The starting design is an 86-residue minibinder that rests its N-terminal loop and first two helices against a VOC domain-containing protein from Micrococcales. All structures and binding effects described here are computed, not measured.

Target sequence: MATQVFVNLPTADLDRSKAFFEGIGWAIQPNFTDENAACILVDENIYLMVLTPTFYATFTDKTIIDPSTHLQVQTAFSRDSREDVDAMLEKVLAAGGAEPRPAQDMGFMYARDFEDPDGNWFSAMWMDPKAAEQGPEAFMAEQEQQASGLGHA

Starting binder sequence: MSFFFSVDNPNATPEERRAQFRRFLRAVREHPGDAALRRAARLYLRRAAEYVRENGPAGAAEFDEDEVRALLALVDMEEYLERLFR

The two are predicted to dock like this:
Amino acid sequence: MATQVFVNLPTADLDRSKAFFEGIGWAIQPNFTDENAACILVDENIYLMVLTPTFYATFTDKTIIDPSTHLQVQTAFSRDSREDVDAMLEKVLAAGGAEPRPAQDMGFMYARDFEDPDGNWFSAMWMDPKAAEQGPEAFMAEQEQQASGLGHA
Amino acid sequence: MSFFFSVDNPNATPEERRAQFRRFLRAVREHPGDAALRRAARLYLRRAAEYVRENGPAGAAEFDEDEVRALLALVDMEEYLERLFR
């Protein structure tokens, strides 16, 4: 059985959170969802659990953060292309999310961040497969060499 | 939701079960208007009772009798009052 990941995040309004994630194309898993927590399928073996803060507080003596003012985690999801990153952000904005900063385009990587309505922070990102394989420094050095015309050497 | 409950986790320690019980008690006391939380606490208590039944006196000893009574009173009395005054 492949390893699965469940990322727990707080929500002040469970119905609003469920509607947002459904609106961006991620299915609610009803058998793992109730009035205190919702399970969201992001991809095969990748899940979010959004939980009310009072229920989440039963798991730990640590403070459950308020995502509107504090950051628990920034969760990045890979996308297949730059266009797929942009398509995702269109759904996010239409569903009531936010884009907290400008797109990052590093040549080897393209990312657009988003927040759900509670302020939980995510990224949709694409990385050039060659850059992922070589590492960004080697990839960018090769691209600079080709752009300068040294490739005929 | 029972998969978050320490009393349903066979790998949980007695201390982990007691600690979550105490967190439920604290959360219900601090948020008396949170009906969804109270229902989760009632479910937790029911699953804890099943755990004790399956594990005998050693399982019962994991929980503080005063804390059990306090949480029962909070979840049972509130449900009773809600039924009477809704």

In the binder's N-terminal loop, M1 lies against target D34 and A37, F3 meets target F32, and F4 covers a hydrophobic patch of target M49, L51, F55 and F59. From helix 1, R23 runs along target T58, F59 and T60 to a salt bridge with D61, while F24 rests on target F55 and T58. Binder H31, D34 and L37 gather around target T54, and binder A36 and R39, on helix 2, meet target E35.

Each variant is built on the best design so far, called the parent.

## Variant 1: positions 36 and 37

There is reason to expect that A to Y at position 36, with L to F at position 37, makes binding much weaker. In the parent, A36 touches target E35 and makes a backbone hydrogen bond to target N36, while L37 meets target T54. The variant has no reliable placement, perhaps because aromatic rings crowd this close approach.

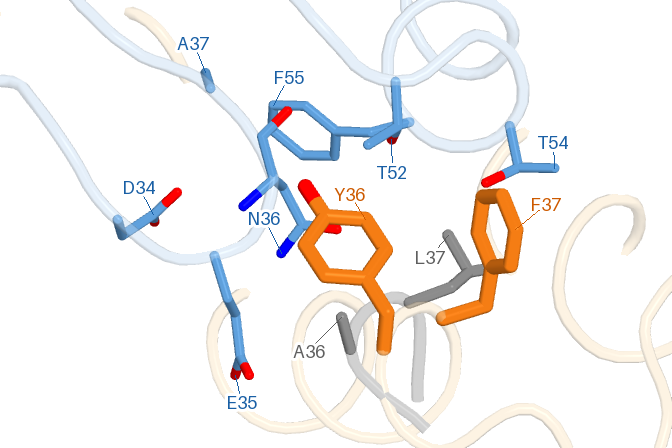
Substitutions at positions 36 and 37 are overlaid on the parent's pose, with old side chains gray, new ones orange and target residues, including E35, N36 and T54, blue. Only one of the repeated predictions is pictured each time, with dashes for its possible hydrogen bonds; the text counts only contacts that most of the models share.

## Variant 2: positions 3 and 23

With F to Y at position 3 and R to P at position 23, the binder is predicted to bind far worse. Its pose is uncertain, leaving the fate of F3's contact with target F32 unknown. Proline cannot reproduce R23's salt bridge to target D61 and may also distort helix 1.

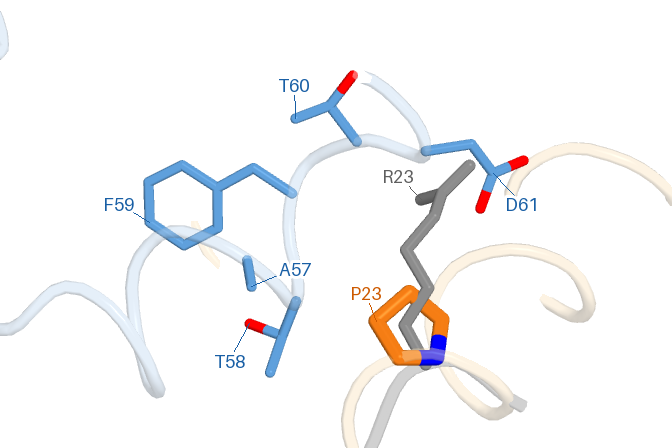
R to P at position 23, overlaid near target T58, F59 and D61.

## Variant 3: positions 34 and 37

As modelled, D to T at position 34 with L to N at position 37 is a large loss for binding. Both parent residues engage target T54, the aspartate by a hydrogen bond and the leucine by nonpolar contact. No dependable pose emerges, plausibly because both holds on this threonine are disturbed together.

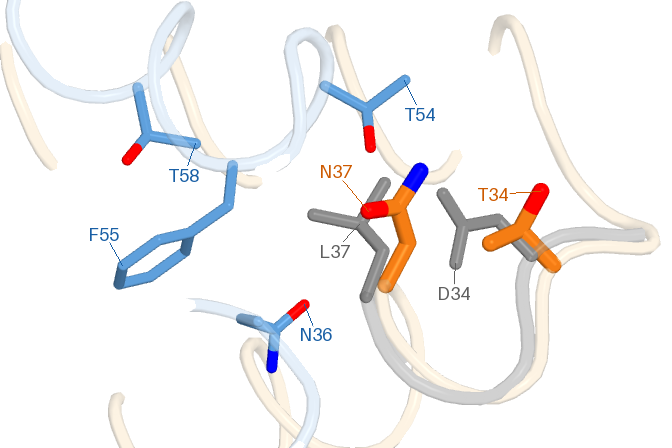
Substitutions at positions 34 and 37, overlaid near target T54.

## Variant 4: positions 1 and 24

The model suggests that M to R at position 1 with F to D at position 24 severely hinders recognition. Parent M1 touches target D34 and A37, and F24 covers target F55 and T58. The variant cannot be placed with confidence; the cost of burying a carboxylate beside target F55 is one possible cause.

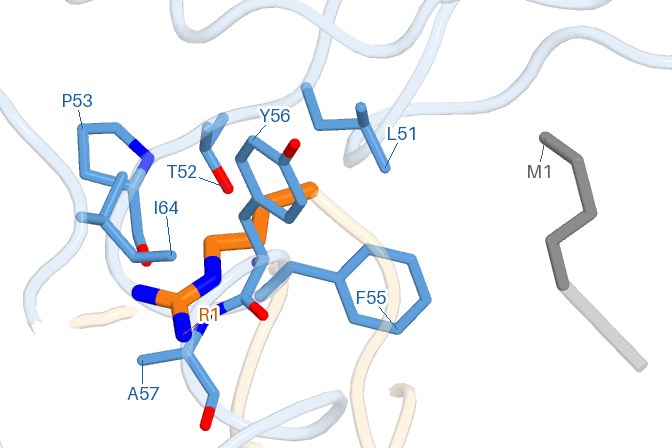
M to R at position 1, overlaid with target L51, P53 and F55.

## Variant 5: positions 3 and 24

Substitute F to I at position 3 and F to Y at position 24, and predicted binding ends up weaker. I3 loses the contact with target F32, and Y24 keeps target T58 but leaves F55. Binder R26 gains a hydrogen bond to the backbone of target A57, apparently too little to repay the lost aromatic contacts.

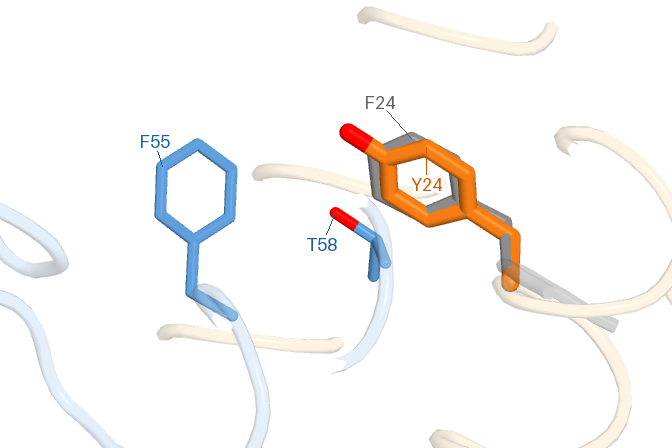
F to Y at position 24, with target F55 and T58.

## Variant 6: positions 4 and 5

Weaker binding is expected from F to Y at position 4 with F to W at position 5. Of the target's hydrophobic patch, Y4 retains only F59, while W5 loses a faint touch on target F55. Binder M1 leaves target D34, although R23 gains a hydrogen bond to the backbone of target T58. The enlarged rings may fit this surface poorly.

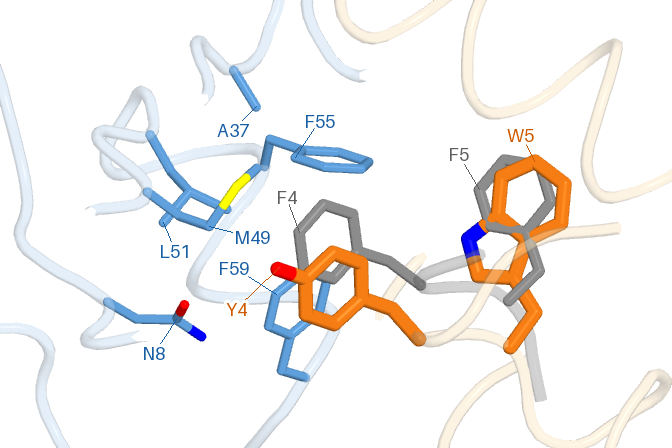
Substitutions at positions 4 and 5, with target M49, L51, F55 and F59.

## Variant 7: positions 5 and 40

F to I at position 5 and A to Q at position 40 make the design bind far worse in the prediction. In the parent, F5 grazes target F55 and A40 sits against it. No trustworthy pose results, and glutamine may be too long for the space alanine occupies.

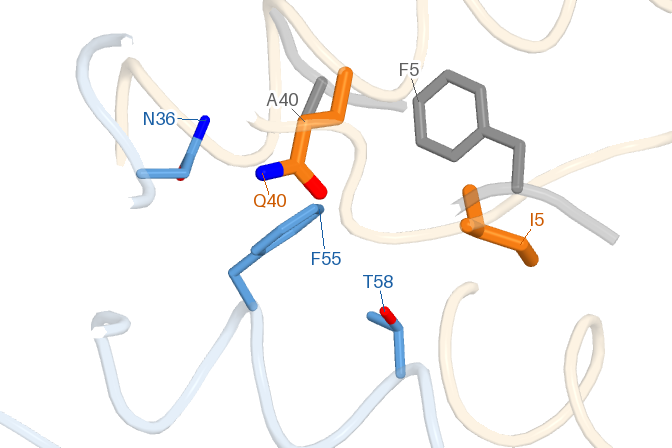
Substitutions at positions 5 and 40, overlaid near target N36 and F55.

## Variant 8: positions 23 and 37

R to H at position 23 with L to E at position 37 amounts to a large predicted loss for binding. The variant's placement is unresolved. Histidine lacks arginine's reach and dependable charge for pairing with target D61, and glutamate puts a charge where leucine covers target T54, so either could be responsible.

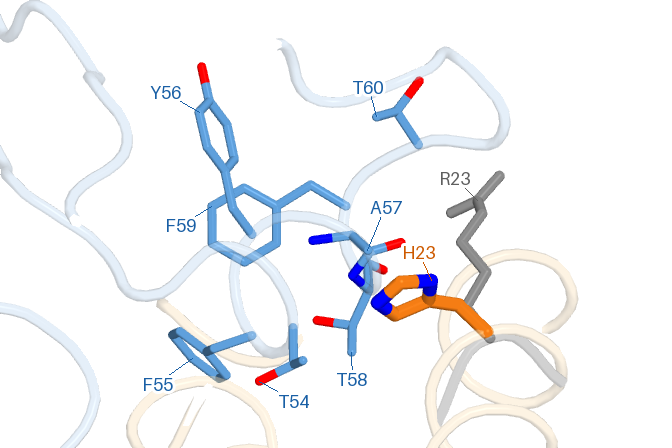
R to H at position 23, overlaid near target T58, F59 and T60.

## Variant 9: positions 34 and 39

Modelling suggests that D to K at position 34 with R to Y at position 39 greatly impairs recognition. The parent's aspartate hydrogen-bonds to target T54, and its arginine forms a salt bridge with target E35. Reversing one charge and removing the other may explain why no convincing pose is found.

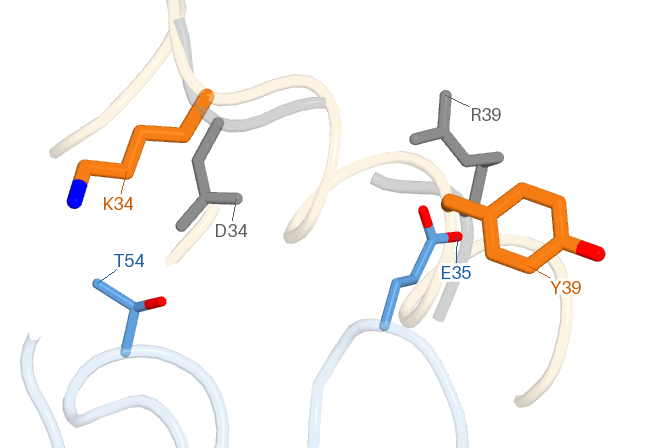
Substitutions at positions 34 and 39, overlaid near target E35 and T54.

## Variant 10: positions 2 and 19

Introduce S to P at position 2 and A to G at position 19, and the result is a stronger predicted binder. Whereas serine has no steady partner, P2 rests on target F6. Binder M1 trades target D34 for F6 and M49, and Q20 settles against target T58. Position 19 makes no steady contact before or after. Proline may help by adding nonpolar surface and stiffening the loop, though its effect is not isolated. This variant becomes the parent.

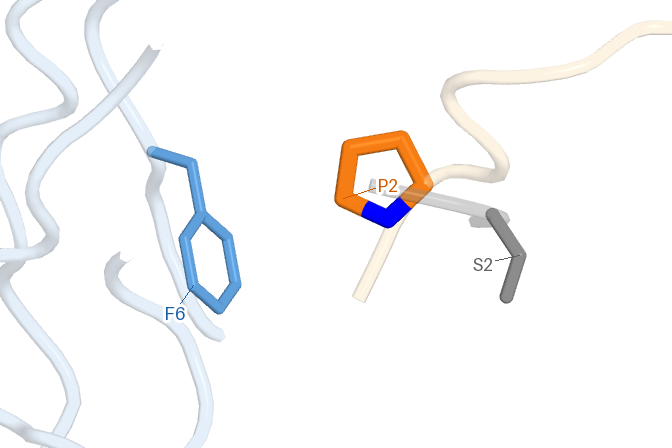
S to P at position 2 beside target F6, with the old binder laid onto the new pose.

## Variant 11: positions 4 and 20

There is reason to expect much weaker binding from F to M at position 4 with Q to V at position 20. M4 fails to hold target M49, F55 and F59, V20 gives up target T58, and binder F5 slips off target F55. Binder R26 gains a hydrogen bond to the backbone of target A57, which seems insufficient against losses in both loop and helix.

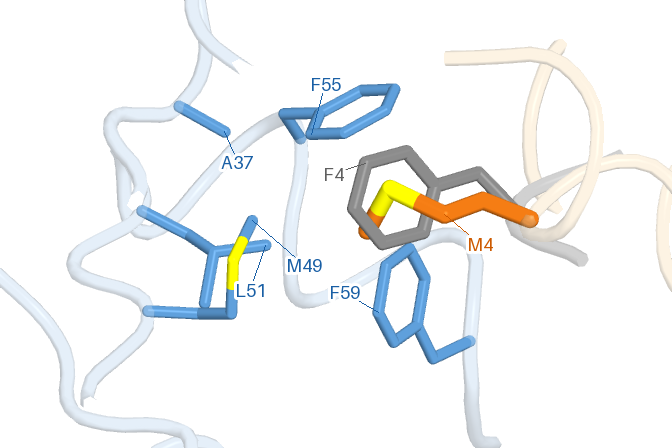
F to M at position 4, with target M49, F55 and F59.

## Variant 12: positions 4 and 84

With F to Q at position 4 and L to I at position 84, the design is predicted to bind better. Q4 keeps target F55 and F59 but not M49, and position 84, in helix 5, has no steady target contact in either form. Glutamine can lay its methylenes and amide against aromatic rings, but the contacts do not explain the gain. Both substitutions are carried forward.

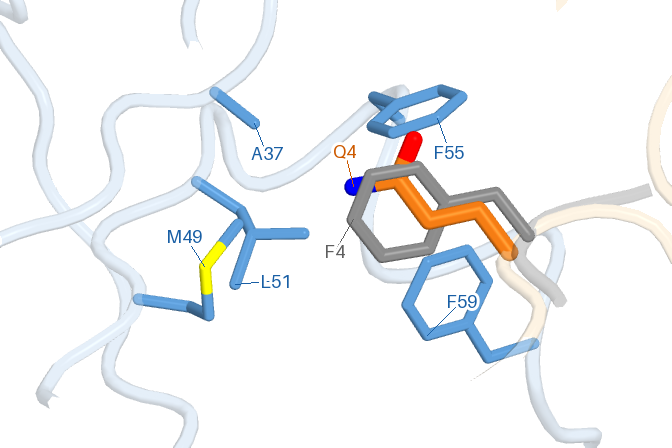
F to Q at position 4, with target M49, F55 and F59.

## Variant 13: positions 23 and 31

By computation, R to Q at position 23 with H to N at position 31 is a heavy loss for binding. Parent R23 lies along target T58 through D61, hydrogen-bonding to the T58 backbone, while H31 rests on target T54. The variant has no well-defined pose. Neutral glutamine cannot keep the salt bridge with target D61, which probably contributes.

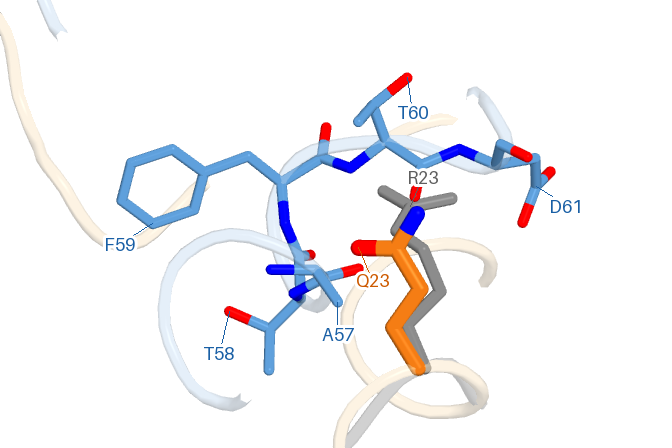
R to Q at position 23, overlaid near target T58 through D61.

## Variant 14: positions 27 and 40

The model suggests that A to V at position 27 with A to G at position 40 enhances recognition. A27 only brushes target T54 and T58, whereas V27 sits against target T54 and A57. G40 gives up target F55 and just grazes N36; binder Q20 also loosens from target T58, and F24 from target F55. Valine may fill spare room along the target helix while glycine lets the binder settle, but their effects cannot be separated. Both pass into the new parent.

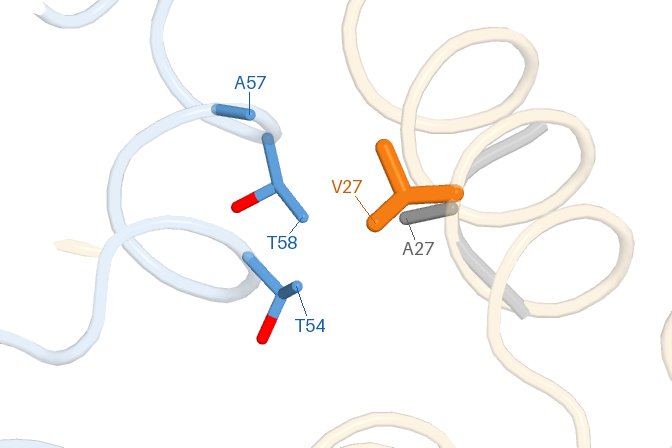
A to V at position 27, with target T54, A57 and T58.

## Variant 15: positions 20 and 36

Substitute Q to D at position 20 and A to L at position 36, and predicted binding ends up far weaker. Parent Q20 only skims target T58 and F59, while A36 lies close against target E35 and N36. No reliable pose is obtained, possibly because leucine pushes the binder's backbone beyond hydrogen-bonding range of target N36.

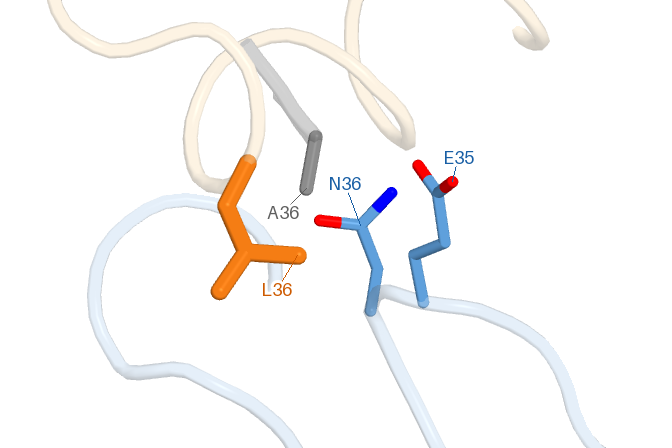
A to L at position 36, overlaid near target E35 and N36.

## Variant 16: positions 1 and 5

M to L at position 1 with F to W at position 5 is expected to weaken binding greatly. L1 preserves methionine's contacts with target F6 and F32, but position 5 shifts from target F55 to F59. Binder Q4 loses both those rings, while F3 picks up target N8, L51 and F59. The bulky indole may be forcing a less favorable arrangement of the loop.

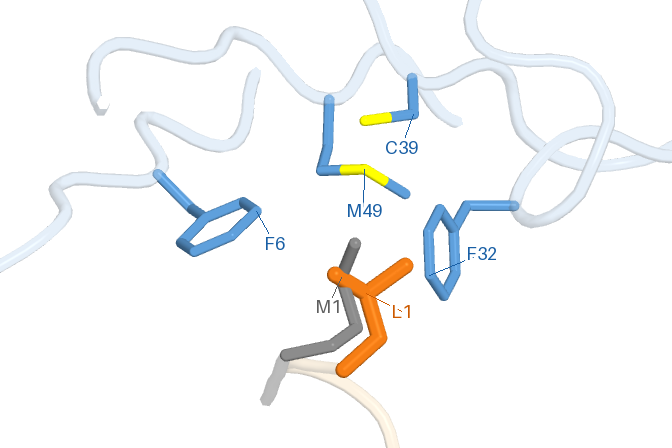
M to L at position 1, with target F6 and F32.

## Variant 17: positions 23 and 24

R to P at position 23 and F to V at position 24 give a design predicted to bind far worse. Its position on the target is uncertain. Both parent residues touch target T58, and R23 also pairs with target D61. The replacements are shorter and less suited to a helix, so contact and local structure may both suffer.

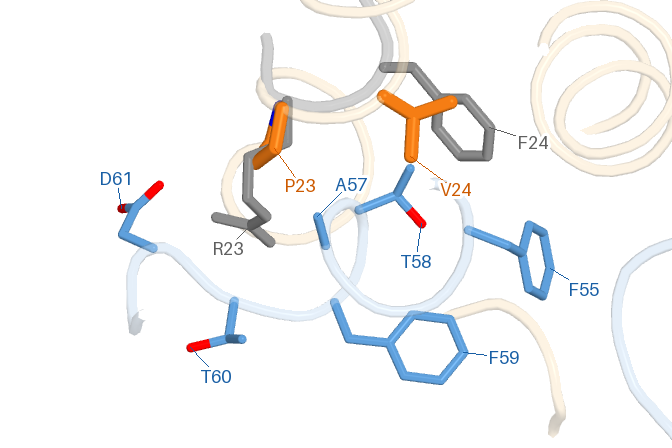
Substitutions at positions 23 and 24, overlaid near target T58 and D61.

## Variant 18: positions 5 and 36

F to L at position 5 with A to L at position 36 is a large computed loss for binding. Parent F5 meets target F55, and A36 adjoins target E35 and N36. As with the earlier enlargements of position 36, no secure pose appears. Crowding is a reasonable inference, although removing the ring at position 5 could also matter.

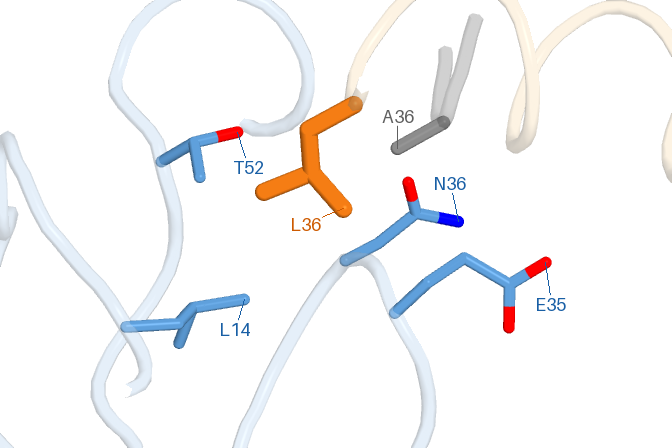
A to L at position 36, with target E35 and N36.

## Variant 19: positions 2 and 4

Modelling suggests that P to Y at position 2 with Q to T at position 4 strongly hinders recognition. Binder positions 1 and 2 both lose target F6, and T4 reaches target F59 but not F55, although binder F24 regains F55. The pattern fits a role for proline in positioning the N-terminus. The parent is retained.

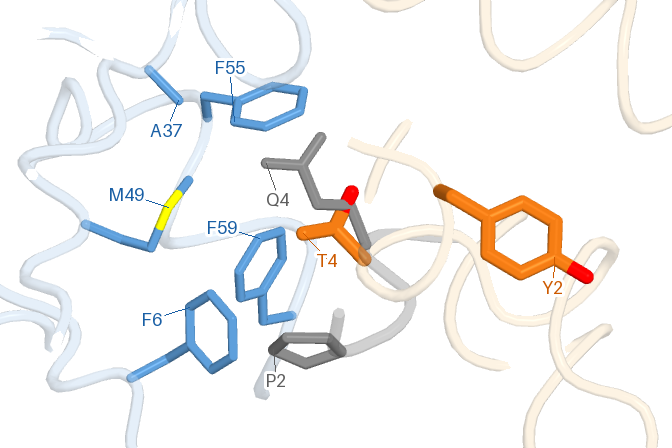
Substitutions at positions 2 and 4, with target F6, F55 and F59.

## What the predictions favor

The best design overall is variant 14, predicted to bind far better than the start and with a confidently modelled interface. It carries P2, Q4, G19, V27, G40 and I84.

Final binder sequence: MPFQFSVDNPNATPEERRGQFRRFLRVVREHPGDAALRRGARLYLRRAAEYVRENGPAGAAEFDEDEVRALLALVDMEEYLERIFR

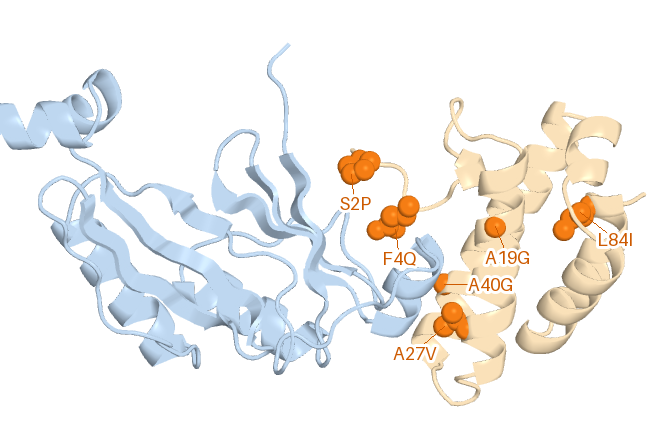
The final complex, with the target pale blue, the binder pale orange and side chains that differ from the start as orange spheres.

Because substitutions come in pairs, preferences at single positions are inferences. The predictions favor an N-terminal loop fitted to the target's aromatic residues: nonpolar M1 on target F6 and F32, rigid P2 on target F6, Q4 across target F55 and F59, and F5 on target F55. Position 4 need not be aromatic, yet variants with tyrosine, methionine or threonine there fare worse.

Along the target helix and the loop after it, they favor a long, positive arginine at binder position 23 for target D61, phenylalanine at 24 against target T58, and a compact hydrophobic valine at 27. Binder H31, hydrogen-bonding D34 and aliphatic L37 surround target T54. Near target E35 and N36, they favor small residues at binder positions 36 and 40 and a positive charge at 39.

They disfavor replacing binder R23, enlarging positions 36 or 40, placing tryptophan at 5, and making 24 or 37 polar or charged.